# Designing a minibinder for a VapC family toxin

The target is a type II toxin-antitoxin system VapC family toxin from Paenibacillaceae.

Target sequence: MSRVILDASIWVKILTEEPGTDSAQELVVRLLREKKEIVAPAIMKLEVGSVLRKKWRRKLLDFETLQELWNKFNLLPITYVDLAMLNDSAWKIADQNGLVHLYDAIYLALCDGIEFWTADERLVNSVKESGLYIRLLGEK

Starting binder: NYAILRFFRGVLEVYIEQGDLRSIKKLLKLLERFVEEEEEDEDSSEEDKRVVEMVKEMIREFKKRRRALKRRLRRQ

Here is the predicted structure of the unmutated complex.
Amino acid sequence: MSRVILDASIWVKILTEEPGTDSAQELVVRLLREKKEIVAPAIMKLEVGSVLRKKWRRKLLDFETLQELWNKFNLLPITYVDLAMLNDSAWKIADQNGLVHLYDAIYLALCDGIEFWTADERLVNSVKESGLYIRLLGEK
Amino acid sequence: NYAILRFFRGVLEVYIEQGDLRSIKKLLKLLERFVEEEEEDEDSSEEDKRVVEMVKEMIREFKKRRRALKRRLRRQ
């Protein structure tokens, strides 16, 4: 089964109603129909949780909604990968692309030869010269 | 609310198409747990209760479809 990587930005769009929700949902259904295994580094779950809690702190969600979205997130068909041996690769990728945060570099290290989808245009632009198979949500 | 239900229906449809009985059963069990937790919440709004009923209908529908799929696969 071939693998594909989605980051937190895709999942937040699926969980909350915002511009791009339909595109993110359609993407995941298509990838499952293509028999792709959807994977993420283990930290992605924490990234989603942090985004939801920031929305709650900013009063964009009440506490009941925050709990519901977290519960619904736990139902999603994601395989979490803990790849400690990618740390050296992540460091090199961050160095080569001027990335400050190793969490972004971990995704890129995991996507060596694997398609990576994100809704973060700034990340896509920062690594577009890298040769990594990175895709922006909404691109054809 | 309704967007995430549409999403889970789409996922279940894919698993039906693929004959993936195990994934259907696993997802339905997770949805049943969601329903149990929501029904224990005494502060549920009328909209939340409506959503829960929609999830219960979806669970019933896909349980029937899974049984039909299982019968079809046995004939092969």

All structures and binding effects here are model predictions, which experiments might not bear out.

## The two helices facing the target

Problem: What is the net effect on binding when the starting binder is altered to give the F34T variant?

Solution: A predicted gain, so F34T enters the parent sequence, the best design so far. In helix 2, phenylalanine lies against target K72, whereas threonine rests on target L75. The smaller side chain may let the neighbouring helix settle, since binder I4, R6 and F7 gain contacts, although F7 leaves target V29.

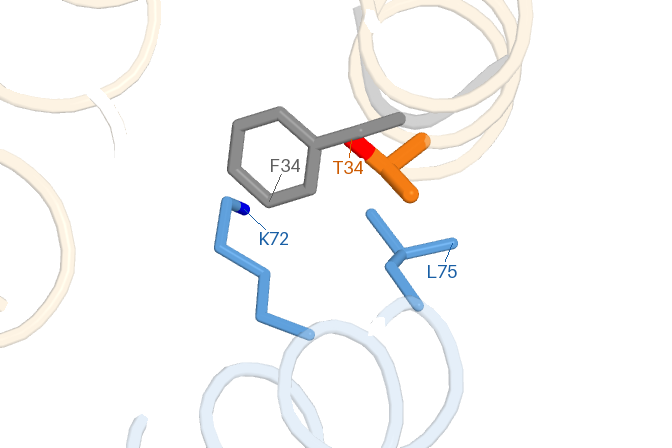
F34T beside target K72 and L75, with the old side chain gray, the new one orange and target residues blue. These views use one predicted model apiece and draw its polar contacts as dashes; the text follows the consensus of the predictions, so the two can differ.

Problem: Were the binder to carry I4L and G10R, how would it fare against the parent sequence?

Solution: Likely far better, and both substitutions are kept. In helix 1, L4 retains target L69 and K72 but gives up L15. Glycine 10 only grazes target V29, while arginine forms a salt bridge with D22 and a hydrogen bond to Q25. Reaching this acidic patch plausibly helps, though the design cannot separate the two effects.

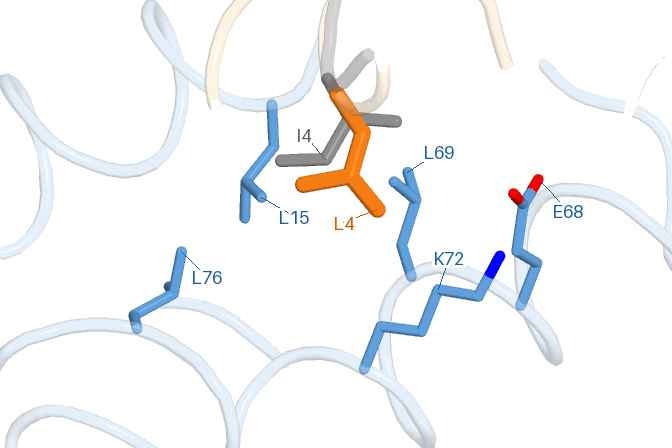
I4L with target L15, E68, L69, K72 and L76.

Problem: Would the E17P variant bind better or worse than the parent sequence?

Solution: Far worse, by prediction, and it is dropped. Binder E17, in helix 1, forms a salt bridge with target R33, and proline makes no lasting contact. Proline also lacks a backbone hydrogen-bond donor, so it may distort the helix.

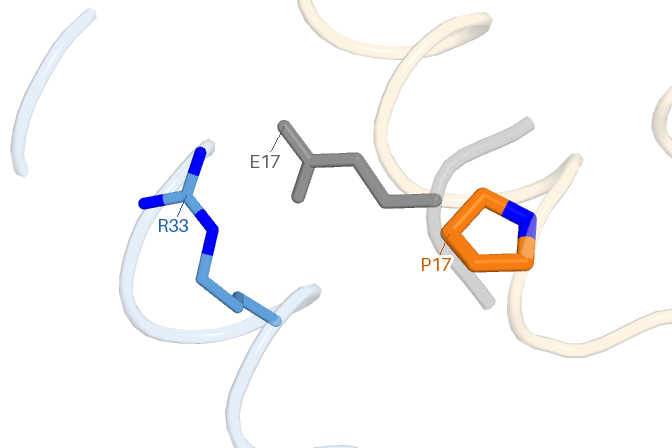
E17P near target R33.

Problem: Does combining T34V and D43L improve binding, or is it a liability?

Solution: It is a large predicted liability, so the parent sequence stays. Binder T34, which now touches target K72 and L75, keeps only K72 as valine. Loop residue D43 merely brushes target E64, and leucine finds no partner. Losing two polar groups may matter, but these small contact changes hardly explain the drop.

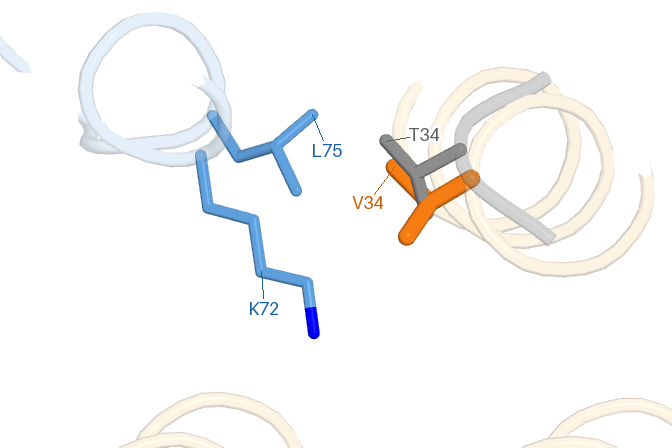
T34V with target K72 and L75.

## The N-terminus and the helix surfaces

Problem: Assess whether N1K with R10Q damages binding.

Solution: It does; predicted binding suffers and neither is kept. At the binder's tip, N1 hydrogen-bonds to target L15 and E68 and touches L69, while lysine has just a backbone hydrogen bond to target E17. Q10 rests on target V29 without arginine's links to D22 and Q25. Either loss could be responsible.

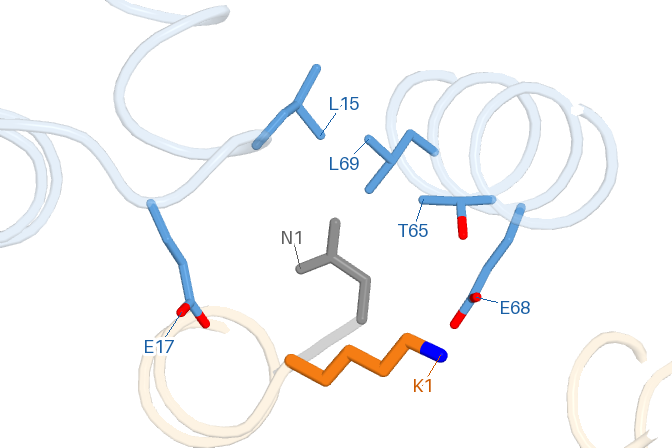
N1K with target L15, E17, T65, E68 and L69.

Problem: Do Y15F and L30A make this a better or a worse binder?

Solution: A worse one in the model, so both are discarded. Y15 in helix 1 only skims target P77, and phenylalanine has no stable contact. In helix 2, A30 still meets target L75, though alanine offers less nonpolar surface than leucine, which may loosen the packing.

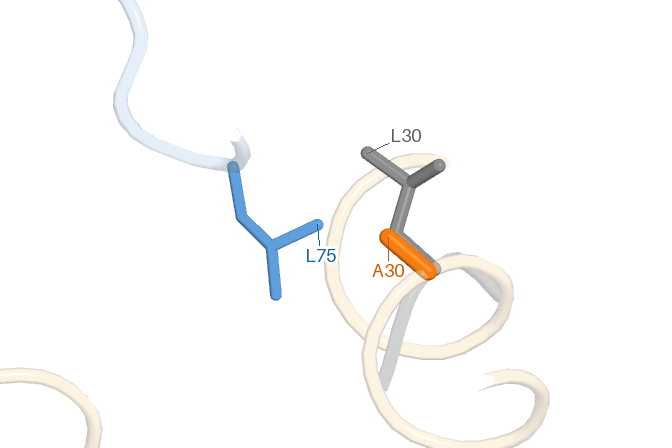
L30A against target L75.

Problem: What is the net effect of introducing Y2F and E17F?

Solution: A large predicted loss, leaving the parent sequence unchanged. Binder Y2, early in helix 1, loses a faint contact with target E17. Binder F17 cannot replace glutamate's salt bridge to target R33. That echoes E17P and suggests the charge matters, although Y2F may contribute.

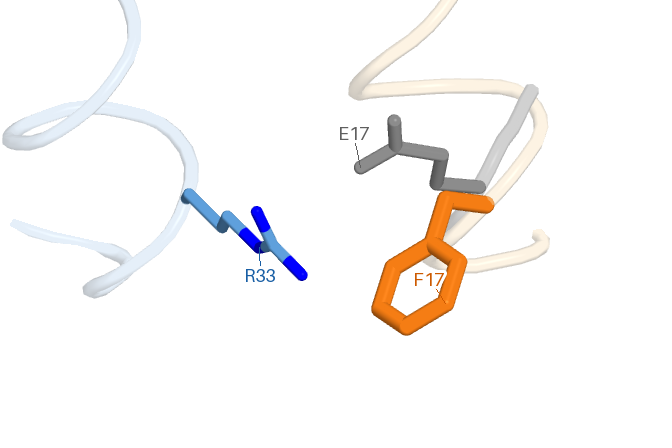
E17F near target R33.

Problem: Were the binder to carry V14W and E17M, how would it fare?

Solution: Likely worse than the parent sequence, which stays. V14 in helix 1 sits against target L32 and R33. The variant docks differently, with W14 touching target M1, L32, K35, K36, E37 and P77, and M17 trading the R33 salt bridge for contact with K35. The broader contact apparently does not compensate.

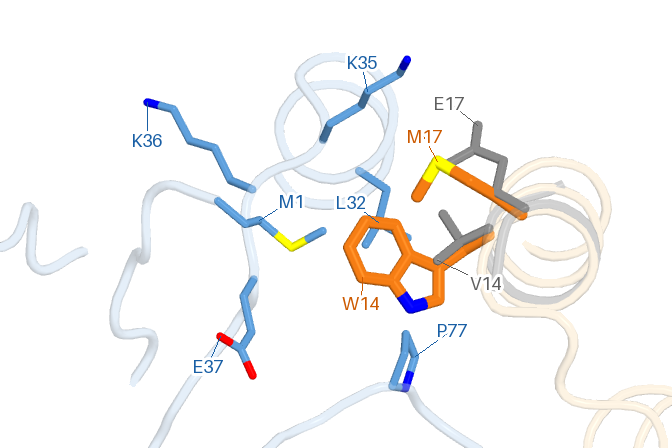
V14W and E17M with target M1, L32, K35, K36, E37 and P77, the old binder laid onto the new pose.

## Helix 1 and its neighbours in helix 2

Problem: Would the R10Y variant bind better or worse than the parent sequence?

Solution: It is predicted to bind far worse and is set aside. Like glutamine, tyrosine lies on target V29 and loses the bonds to D22 and Q25. This lone substitution supports the inference that position 10 needs a long, positive side chain.

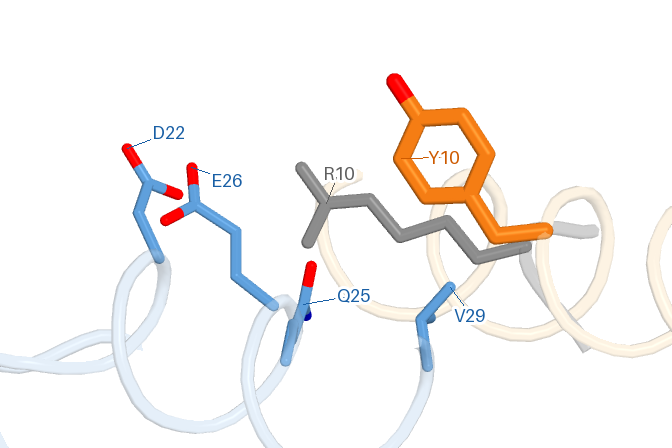
R10Y with target D22, Q25, E26 and V29.

Problem: Does R6K with T34G improve binding, or is it a liability?

Solution: It is a predicted liability and is not adopted. Binder R6 pairs with target E17, whereas lysine only brushes D22. G34 loses target K72 and scarcely reaches L75, and glycine may also destabilize helix 2. Their separate effects are unknown.

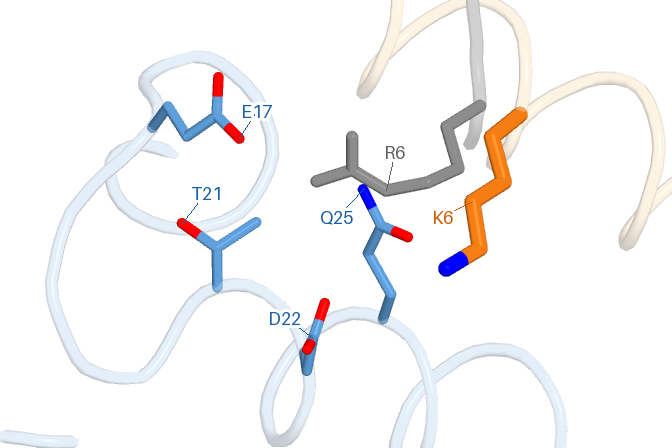
R6K with target E17, T21, D22 and Q25.

Problem: Assess whether A3D with F7V damages binding.

Solution: It does, severely by prediction, so the parent sequence stands. Binder A3 lies against target T16 and E17, and F7 nestles among target W11, I14, Q25, V28, L76 and P77. The variant cannot be placed reliably, so its contacts are unknown. Aspartate might repel target E17, and valine might underfill the largely nonpolar pocket.

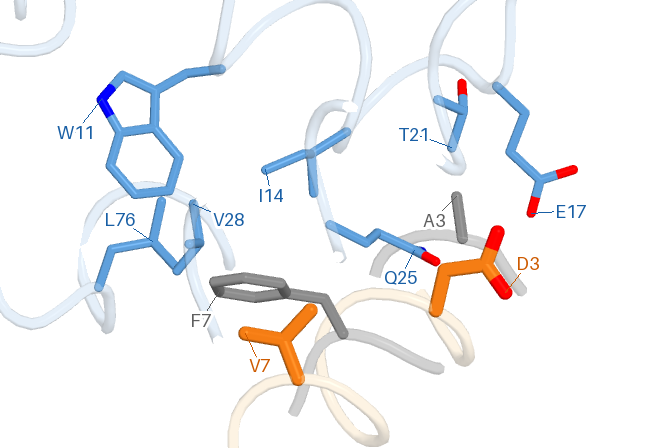
F7V and A3D with target W11, I14, E17, T21, Q25, V28 and L76.

Problem: Do E17D and E38K make this a better or a worse binder?

Solution: A worse one in the model, and neither is retained. In helix 2, E38 pairs with target K72 but sits near the like-charged E68; lysine instead bridges to E64 and E68. Binder D17 keeps its charge yet loses target R33, probably because it is too short. That loss may outweigh the new pairs.

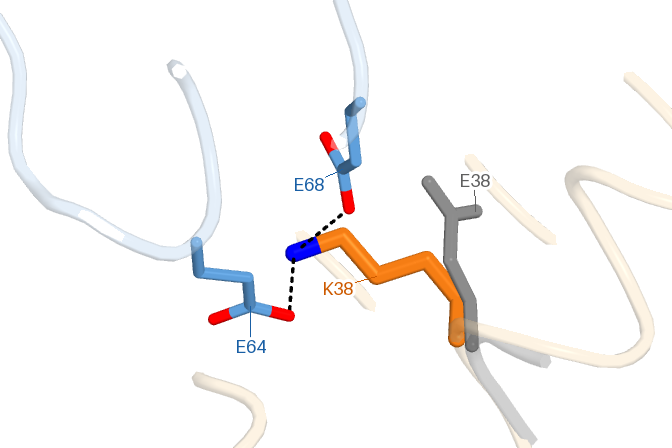
E38K with target E64 and E68, the old binder laid onto the new pose.

Problem: What is the net effect of introducing R6S and V11I?

Solution: Essentially none is predicted, so the parent sequence remains. S6 loses arginine's salt bridge to target E17, while I11 touches target L32 just as valine does. The bridge seems dispensable, unless the slightly larger isoleucine offsets its loss.

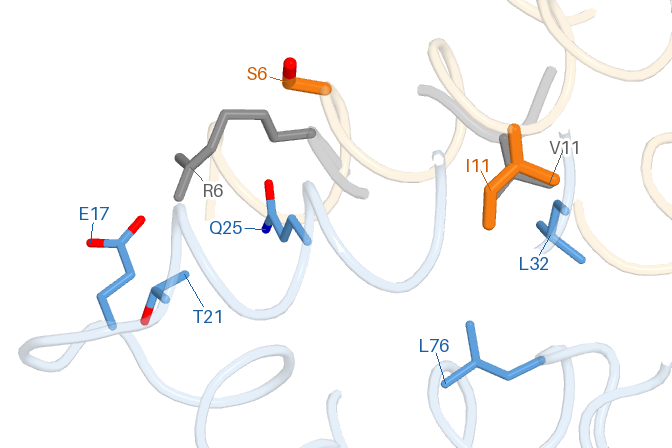
V11I and R6S with target E17, T21, Q25, L32 and L76.

Problem: Were the binder to carry F7Y, how would it fare?

Solution: Likely far worse, so phenylalanine stays. Tyrosine keeps target I14, Q25, V28 and L76 but loses W11 and P77, and binder F8, L27 and L31 all lose target L75. The pocket probably accommodates the polar hydroxyl poorly, shifting the nearby packing.

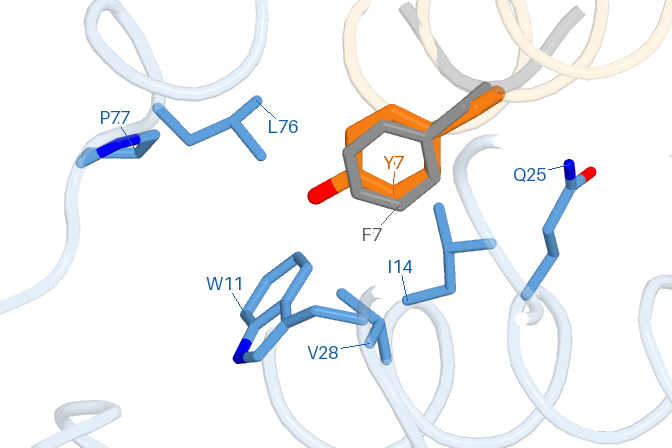
F7Y with target W11, I14, Q25, V28, L76 and P77.

Problem: Would the V11W variant bind better or worse than the parent sequence?

Solution: Far worse, by prediction, and it is dropped. Valine touches only target L32, while tryptophan also reaches V28, L76 and P77. These three already surround binder F7, which loses P77, so the large ring may crowd its neighbour.

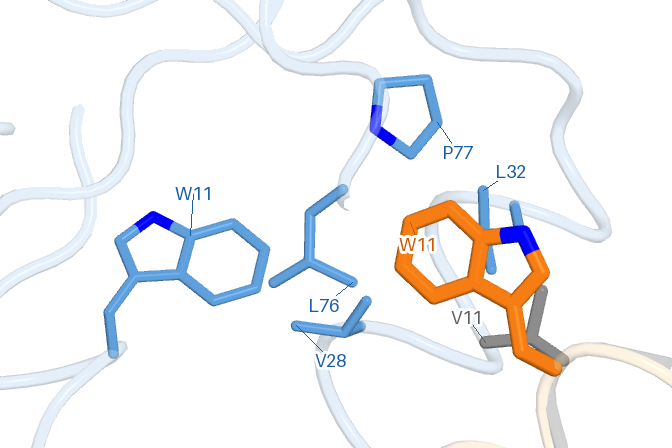
V11W with target W11, V28, L32, L76 and P77.

Problem: Does A3K with Q18N improve binding, or is it a liability?

Solution: It improves predicted binding, and both are kept. K3 gives up alanine's contact with target T16 and its backbone hydrogen bonds, but stays against target E17 and adds a salt bridge to D22. At the far end of helix 1, N18 preserves glutamine's hydrogen bond to the target L32 backbone and also touches K35. Either substitution could supply the gain.

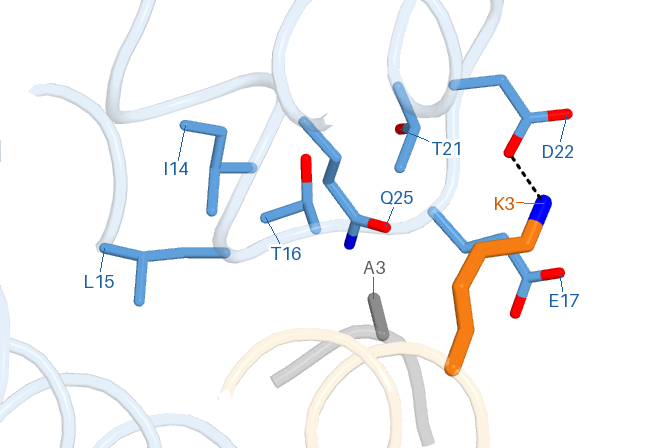
A3K with target I14, L15, T16, E17, T21, D22 and Q25.

## The whole interface

The best design carries A3K, I4L, G10R, Q18N and F34T, and is predicted to bind far better than the starting binder.

Final sequence: NYKLLRFFRRVLEVYIENGDLRSIKKLLKLLERTVEEEEEDEDSSEEDKRVVEMVKEMIREFKKRRRALKRRLRRQ

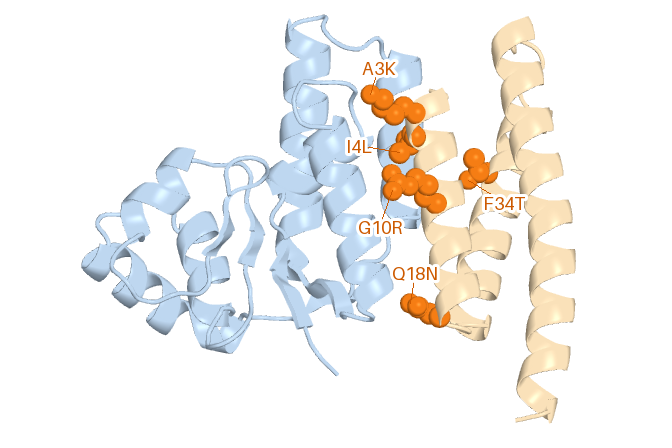
The final complex, with the target pale blue, the binder pale orange and side chains that differ from the start as orange spheres.

The predictions favor a nonpolar centre on helix 1. Binder F7 lies against target I14, Q25, V28 and V29, and modestly sized V11 and V14 cover target L32. Binder F8, L27, L30 and L31 gather around target L75, while L4 meets K72. Threonine is preferred at position 34, although it has no steady target contact in the final model.

Around this centre, they favor long, complementary charges. Binder K3 pairs with target D22, R10 now pairs with target E26, and binder E17 reaches target R33. N18 adds a hydrogen bond to the target's backbone.

The predictions argue against a hydroxyl on the ring at position 7, tryptophan at 11, an uncharged residue at 10, and shortening or neutralizing the glutamate at 17. Extra contacts from bulky side chains appear less useful than preserving this fit.